# Reading a minibinder's interface with a histidine phosphatase family protein

The target, a histidine phosphatase family protein: MKTLLILRHAKSSWKFLDRSDHDRPLNRRGKRDAPKMGRLLKEKELVPDLVISSTAIRAKDTASAVAKHSGYKGKNTKFESLYAAEPAAYITVLRDLADTYQQVLIVGHNPGVEELIETLTGEIHIIPTCTLAHIEFDIEKWSAILGQRTVRGRLIEILRPDDSE

The starting minibinder, 85 residues long: HIYSREELRKGTRKYDKDFKDLFKEDAKKHPEVFANIDEDDSALKKFLKKEIKKYTKKVEKNIPDPELEEKFKKLFFYTQLSAID

Here is the predicted structure of the unmutated complex.
């Protein structure tokens, strides 16, 4: 059994006009929501054993806040290939994960996150900022995701930051 | 939908560095549009709708515009702003 937590980054700022899109930071709402999502993961016993994000500042900082407030103790791993990425880039990263990881959080961008969820589960969902899809796979190896015998994930729940008190 | 999902992904990567300073002169000329953008983006949305109309009018009339590429990039990021909410 492998658990995948797919999170769209928290809300970013448009007021820092001297930066690239990759380097747009979180806004005030995003800085509030990302810790809430971390606390929600802790409450639901969904603490990841690996945290991955794109290199984009808004995704990296979302992952950092979620990791901190969930009780995650490891380092966060970043991939430039996940910045504004299509599902294939996410799937490549997932299939290469060490099989010792059982519960992986990945923080990414729309529309790729919505498309990834559809590709993995067959379900279409709108995913606002800082919204998480909890997906489970009946597999022992990450390389079995969409492998020779296509194994779809089961969508367990969609979590929003406001779901915590 | 002005752009497909593929166009949004490819455009985001393509115009990533172009976001820098793209709106800087507009922010100087229209500080009321940009003053509270993270809390209320309605003024920016209205501003960008006007810029879209100007762009569309020039394209439809085949009028040369040395700023046409810059206006297209602004339109692209307007679509991204709408998608964030």
């Amino acid at each position: 059994m492998k658990t995948l937590l797919i999170l769209r980054h928290a809300k970013s700022s448009w007021k820092f006009l001297d930066r690239s899109d990759h380097d747009r930071p979180l806004n005030r709402r995003g800085k509030r929501d990302a810790p809430k999502m971390g606390r929600l993961l802790k409450e639901k016993e969904l603490v990841p054993d690996l945290v991955i994000s794109s290199t984009a500042i808004r995704a990296k900082d979302t992952a950092s806040a979620v990791a901190k407030h969930s009780g995650y103790k490891g380092k966060n791993t970043k991939f430039e290939s996940l910045y504004a990425a299509e599902p294939a880039a996410y799937i490549t990263v997932l299939r290469d994960l060490a099989d010792t990881y059982q519960q992986v959080l990945i923080v990414g961008h729309n529309p790729g996150v919505e498309e990834l969820i559809e590709t993995l589960t067959g379900e279409i969902h709108i995913i606002p900022t800082c919204t998480l899809a909890h997906i489970e796979f009946d597999i022992e190896k990450w390389s079995a995701i969409l492998g020779q015998r296509t194994v779809r994930g089961r969508l367990i729940e969609i979590l929003r930051p406001d779901d915590s008190e | 939908h002005i752009y497909s999902r593929e166009e949004l992904r490819k455009g985001t990567r393509k115009y990533d560095k172009d976001f820098k300073d793209l709106f800087k002169e507009d922010a100087k000329k229209h500080p009321e549009v940009f003053a509270n953008i993270d809390e209320d983006d309605s003024a920016l949305k209205k501003f960008l709708k006007k810029e879209i109309k100007k762009y569309t009018k020039k394209v439809e009339k085949n009028i040369p515009d040395p700023e046409l590429e810059e206006k297209f990039k602004k339109l692209f990021f307007y679509t991204q702003l709408s998608a964030i909410d």

The binder's first helix runs from the target's Pro111 and acidic Glu115, past Tyr83, to a target loop bearing Trp14, Asp21 and His22. The binder's fifth helix and one of its loops also meet that tryptophan. All structures and binding outcomes here are computed, not measured. Each step mutates the baseline, the best design so far, and is compared with it.

## Step 1: D16M/K20L

Which way does D16M/K20L move binding? Predicted binding deteriorates. Binder Asp16 hydrogen-bonds to target Tyr83 and the backbone of Asp21 and His22, while binder Lys20 pairs backbones with target Arg19. With hydrophobic replacements, these bonds go and the pose shifts: Met16 rests against target Pro111, and Leu20 against target Trp14 and Asp21. The baseline stays.

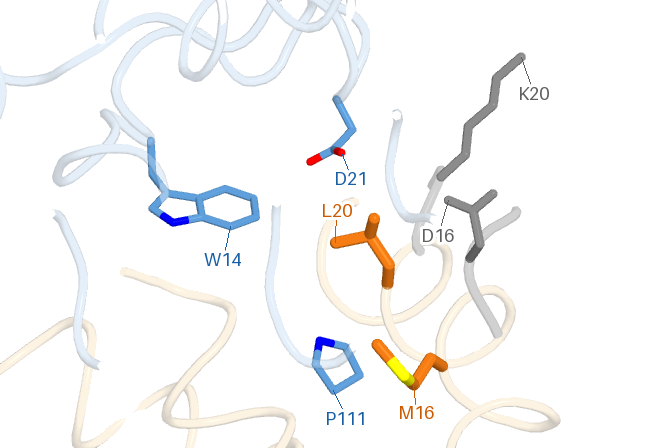
D16M/K20L near target Trp14, Asp21 and Pro111, with the old binder laid onto the new pose, old side chains gray, new ones orange and target residues blue. These views use one predicted model apiece and draw its polar contacts as dashes; the text goes by what most predictions agree on, which may be fewer bonds.

## Step 2: D16M/D85L

What happens to affinity with D16M/D85L? Predicted affinity falls sharply, and no reliable pose emerges. Methionine cannot reproduce binder Asp16's side-chain hydrogen bonds, but replacing the terminal Asp85, which grazes target Lys11, may also contribute.

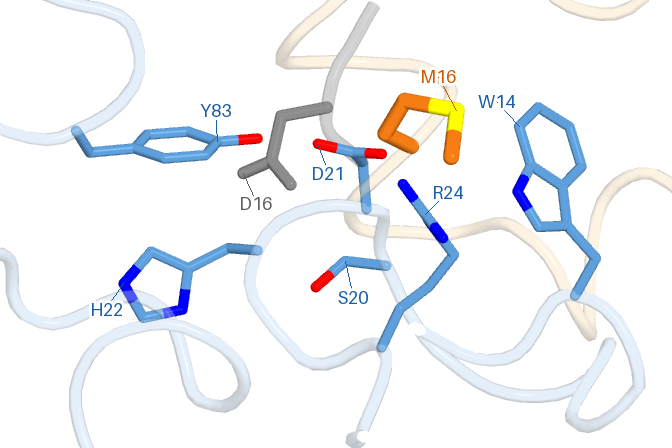
D16M on the earlier pose, with target Trp14, Ser20, Asp21, His22, Arg24 and Tyr83.

## Step 3: K17Y

Does K17Y help or harm? It greatly harms modelled binding, leaving the binder's placement uncertain. Binder Lys17, in the first helix, only brushes target Ser20, so its contacts do not explain the loss.

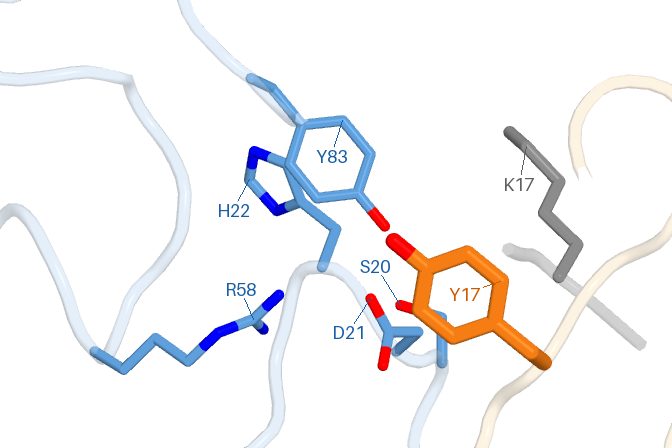
K17Y on the earlier pose, with target Ser20, Asp21, His22, Arg58 and Tyr83.

## Step 4: L8I/K71A

How does binding respond to L8I/K71A? Predicted binding improves greatly, and this becomes the baseline. Binder Leu8 has no lasting target contact, whereas Ile8 packs against target Pro111. Isoleucine branches closer to the backbone and may fit the nonpolar proline ring better. Binder position 71 makes no regular contact before or after, but neither mutation is tested alone, so neither can claim the gain.

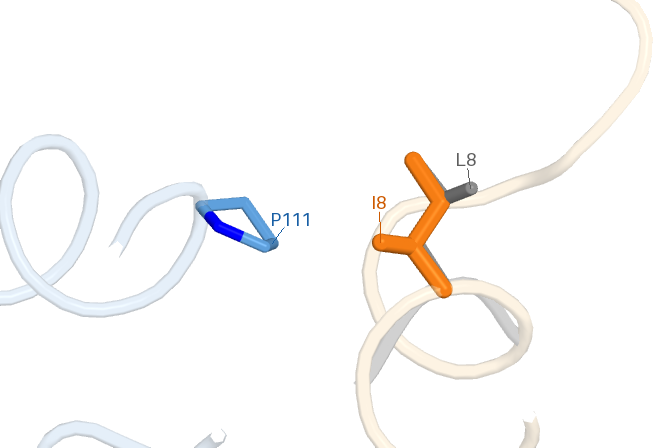
L8I beside target Pro111.

## Step 5: L68N

What does L68N do to affinity? Computed affinity falls steeply, with no dependable pose, and the mutation is dropped. Leu68, in the binder's fifth helix, has no stable target contact. Trading it for a polar residue may act indirectly, through the binder's own packing.

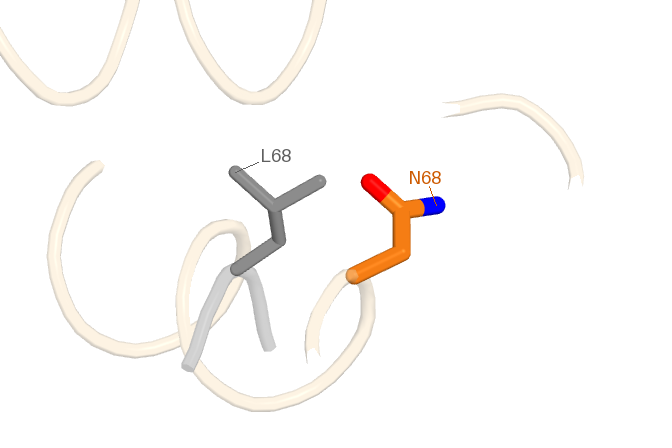
L68N on the earlier pose, with no target residue close enough to draw.

## Step 6: K54D/E69Y

Is K54D/E69Y a help or a hindrance? It badly harms predicted binding, and the complex is unresolved. Neither original residue engages the target steadily, so contacts offer no explanation. Reversing a charge in the binder's fourth helix or removing one from its fifth might unsettle the fold.

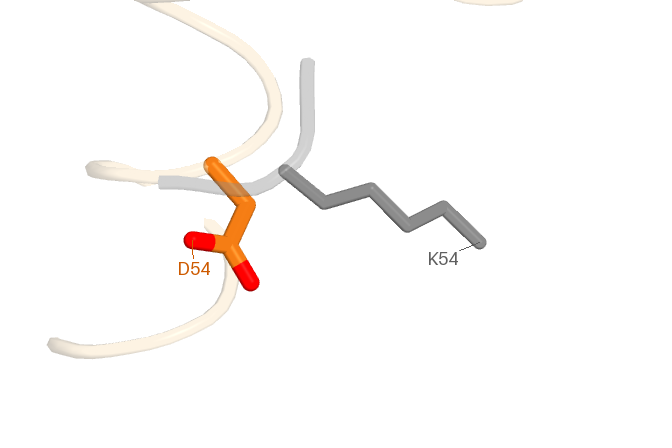
K54D on the earlier pose, with no target residue in drawing range.

## Step 7: F19L/E39R

In which direction does F19L/E39R take binding? Modelled binding deteriorates severely, without a trustworthy pose. Binder Phe19 nestles among target Trp14, Ser20, Asp21 and Arg24, and binder Glu39 forms a salt bridge with target Arg28. Leucine offers less packing surface, and arginine would put like charges together. Either could be responsible.

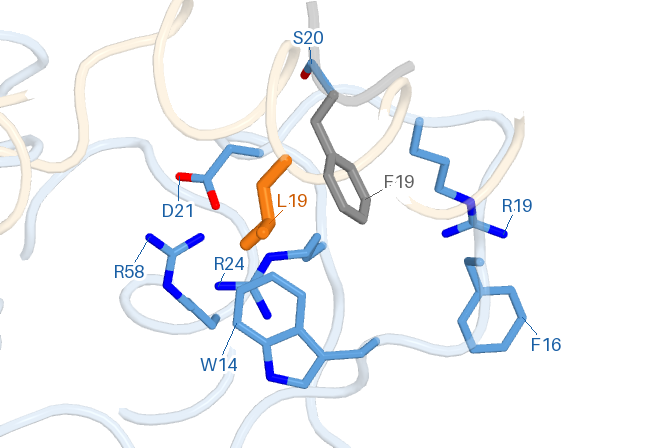
F19L on the earlier pose, with target Trp14, Phe16, Arg19, Ser20, Asp21, Arg24 and Arg58.

## Step 8: K17S

What becomes of affinity with K17S? Predicted affinity falls a long way, and no clear docking remains. Both a small and a bulky replacement for binder Lys17 fare poorly, so crowding alone is an unlikely cause. Lysine's charge or helix preference may matter more than its faint contact with target Ser20.

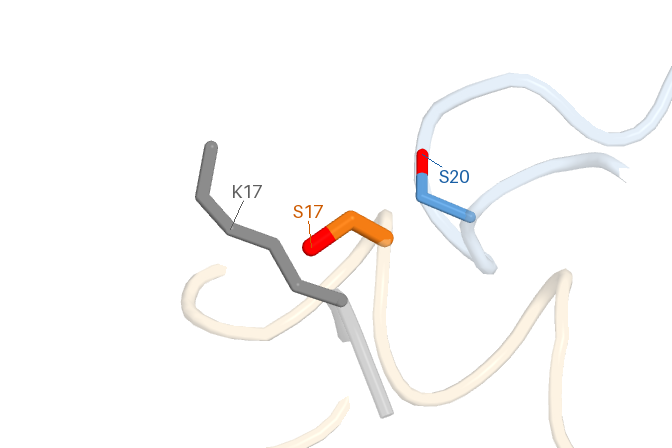
K17S on the earlier pose, with target Ser20.

## Step 9: Y3F/L81I

Does Y3F/L81I help or harm? It helps predicted binding, and both mutations join the baseline. Binder residue 81, in the fifth helix, lies against target Trp14 as either leucine or isoleucine. Binder loop residue 3 loses a hydroxyl and has no persistent target contact in either form. A better fit to the tryptophan is possible, but the contacts do not settle the cause.

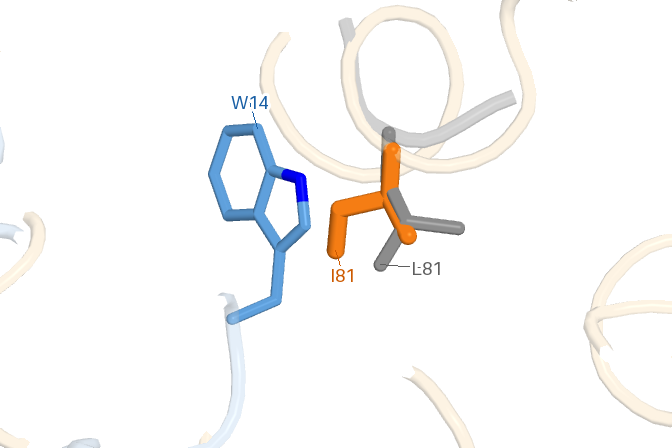
L81I beside target Trp14.

## Step 10: L68N

Which way does L68N move binding on this baseline? Predicted binding improves, and the mutation is kept. Asn68 itself makes no lasting target contact. Elsewhere, binder Ile37 regains packing against target Lys15, and binder Arg5 loses a salt bridge that the previous baseline makes with target Glu118. That exchange does not clearly explain the gain. Only Y3F/L81I separates this variant from the one in step 5, so a mutation's computed effect can reverse with its background.

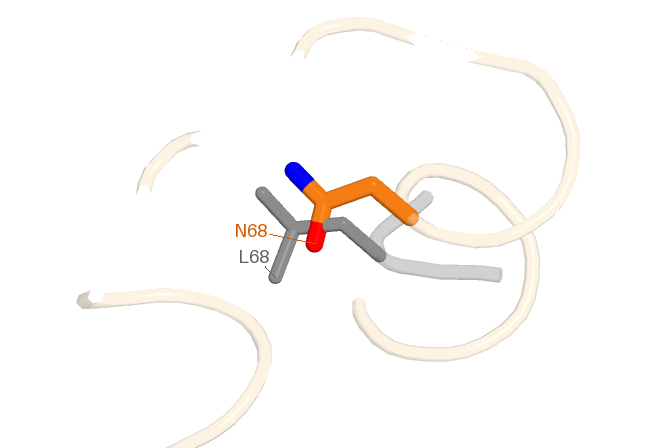
L68N, with no target residue near enough to show.

## Step 11: R9H/F19E

What happens to affinity with R9H/F19E? Computed affinity falls heavily, with no credible pose. Binder Arg9 touches target Glu86 and Pro111 and forms a salt bridge with Glu115, which the shorter, mostly neutral histidine is unlikely to preserve. Binder Phe19 loses its ring at the same time, so the effects are entangled.

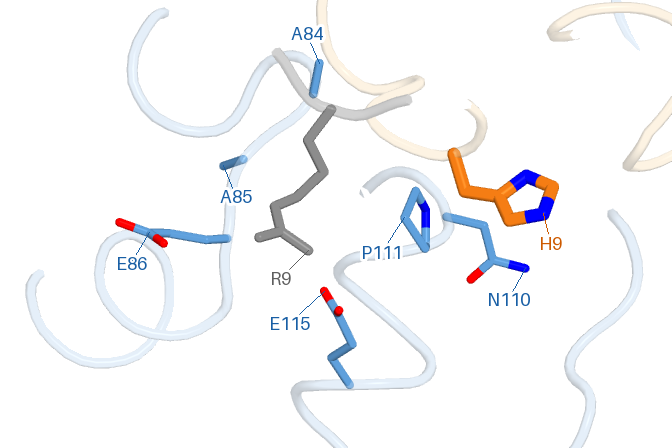
R9H on the earlier pose, with target Ala84, Ala85, Glu86, Asn110, Pro111 and Glu115.

## Step 12: F19E

Does F19E alone help or harm? It greatly harms predicted binding, and the pose is uncertain even with binder Arg9 intact. Glutamate removes the ring that packs against target Trp14 and would bring a negative charge beside target Asp21. This spot seems to prefer a large nonpolar group.

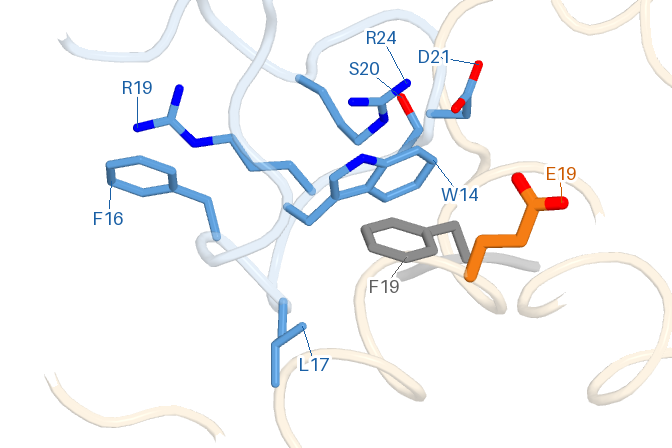
F19E on the earlier pose, with target Trp14, Phe16, Leu17, Arg19, Ser20, Asp21 and Arg24.

## Step 13: D16Q/K20L

How does binding change with D16Q/K20L? Modelled binding deteriorates drastically, leaving no settled arrangement. Glutamine can hydrogen-bond, but may be too long for binder Asp16's network. Replacing binder Lys20 could also disturb its packing along target Asp18 and Arg19.

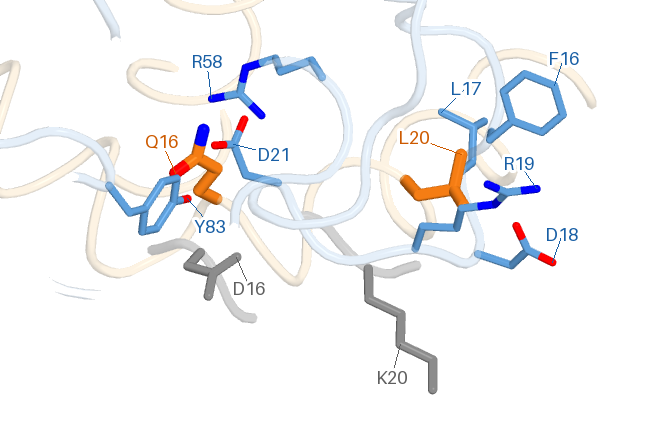
D16Q/K20L on the earlier pose, with target Phe16, Leu17, Asp18, Arg19, Asp21, Arg58 and Tyr83.

## Step 14: R5M/I37L

Where does affinity go with R5M/I37L? Predicted affinity falls sharply, and the binder cannot be placed reliably. Binder Arg5 lies against target Pro111 and Glu115, an acidic neighborhood that may favor its charge over neutral methionine. Binder Ile37 meets target Trp14 and Lys15, where leucine's shape might fit less well. Either mutation, or both, could matter.

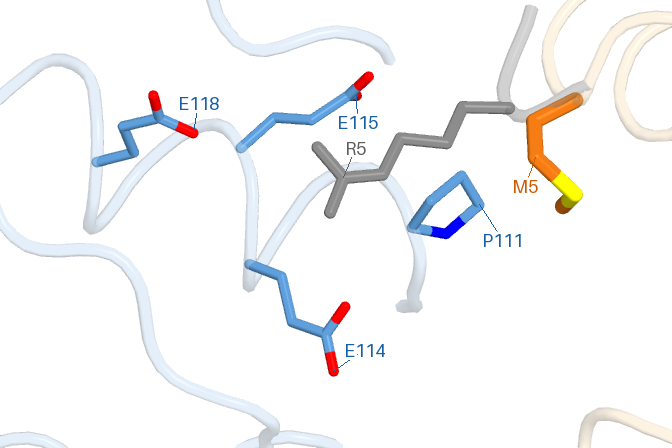
R5M on the earlier pose, with target Pro111, Glu114, Glu115 and Glu118.

## Step 15: D16Y/F19I

Is D16Y/F19I helpful or harmful? It is very harmful to computed binding, and no convincing pose appears. Tyrosine may crowd the hydrogen-bonding site of binder Asp16, while isoleucine lacks the flat ring that binder Phe19 offers target Trp14.

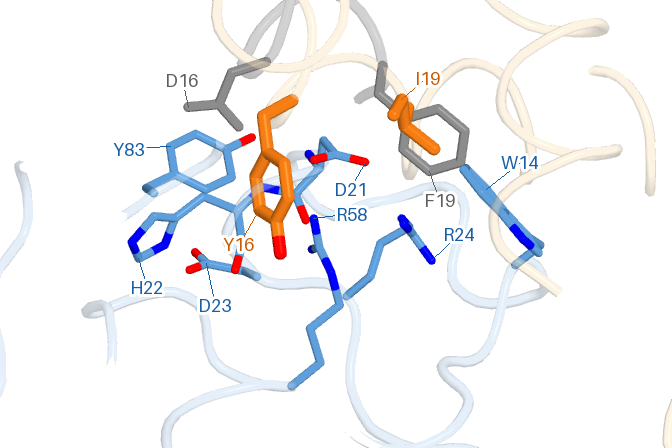
D16Y/F19I on the earlier pose, with target Trp14, Asp21, His22, Asp23, Arg24, Arg58 and Tyr83.

## Step 16: D16R/D41I

Which way does binding go with D16R/D41I? Predicted binding deteriorates greatly, and the binder adopts a different pose. Binder Asp16 sits near the like-charged target Asp21, so arginine might seem attractive. Yet the hydrogen bonds vanish, and Arg16 finds no regular partner on the target. Binder loop position 41 has none before or after.

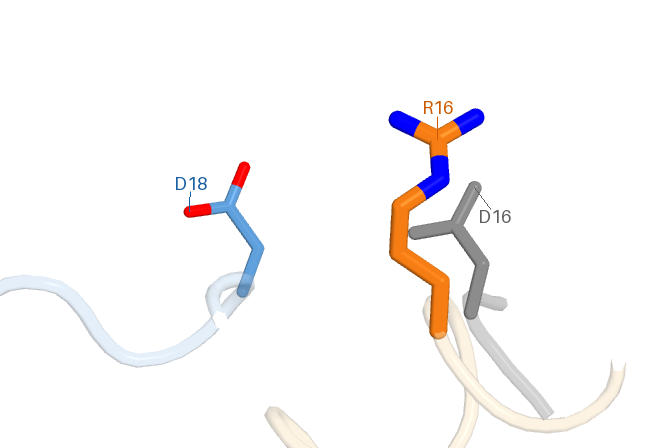
D16R with target Asp18, the old binder laid onto the new pose.

## Step 17: D16N/D21Y

What does D16N/D21Y do to affinity? Expected affinity falls steeply, with no well-defined pose. Asparagine matches binder Asp16's size but swaps an accepting oxygen for a donor, which may suit the target backbone poorly. Binder Asp21 pairs backbones with target Leu17, and tyrosine might reshape that binder loop. The baseline stays.

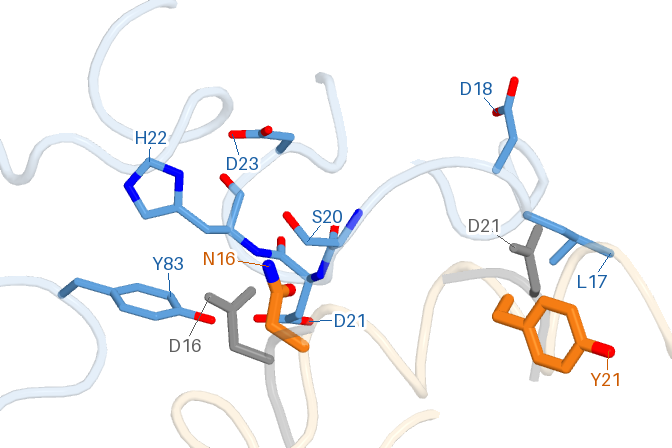
D16N/D21Y on the earlier pose, with target Leu17, Asp18, Ser20, Asp21, His22, Asp23 and Tyr83.

## What this target wants from a binder

The best design carries Y3F/L8I/L68N/K71A/L81I. Its modelled interface is confident, and it is predicted to bind far better than the start.

Its sequence: HIFSREEIRKGTRKYDKDFKDLFKEDAKKHPEVFANIDEDDSALKKFLKKEIKKYTKKVEKNIPDPENEEAFKKLFFYTQISAID

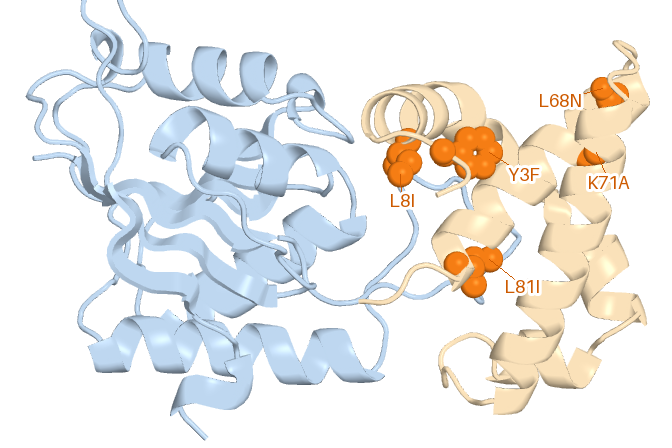
The whole final complex, target pale blue and binder pale orange, with side chains that differ from the start as orange spheres.

The predictions favor a first helix that matches each patch it crosses. Binder Arg5 and Arg9 face target Glu115, binder Arg13 pairs with target Glu80, and nonpolar Ile8 covers target Pro111. At binder position 16 they favor aspartate, a short acceptor for the target's backbone and Tyr83, although every replacement comes with a second mutation. At position 19 they favor aromatic phenylalanine, which joins binder Ile37, Phe77 and Ile81 in a hydrophobic group around target Trp14.

Polar contacts complete the modelled interface: binder Lys20 and Asp21 pair backbones with the target loop, binder Asp38 hydrogen-bonds to target Ser13, and binder Asp85 forms a salt bridge with target Arg8.

The predictions argue against an acid at binder position 19, against serine or tyrosine in place of Lys17 and, less directly, against replacing Asp16 or removing the first helix's positive charges. Even positions without target contacts, such as 68, need checking in each new background.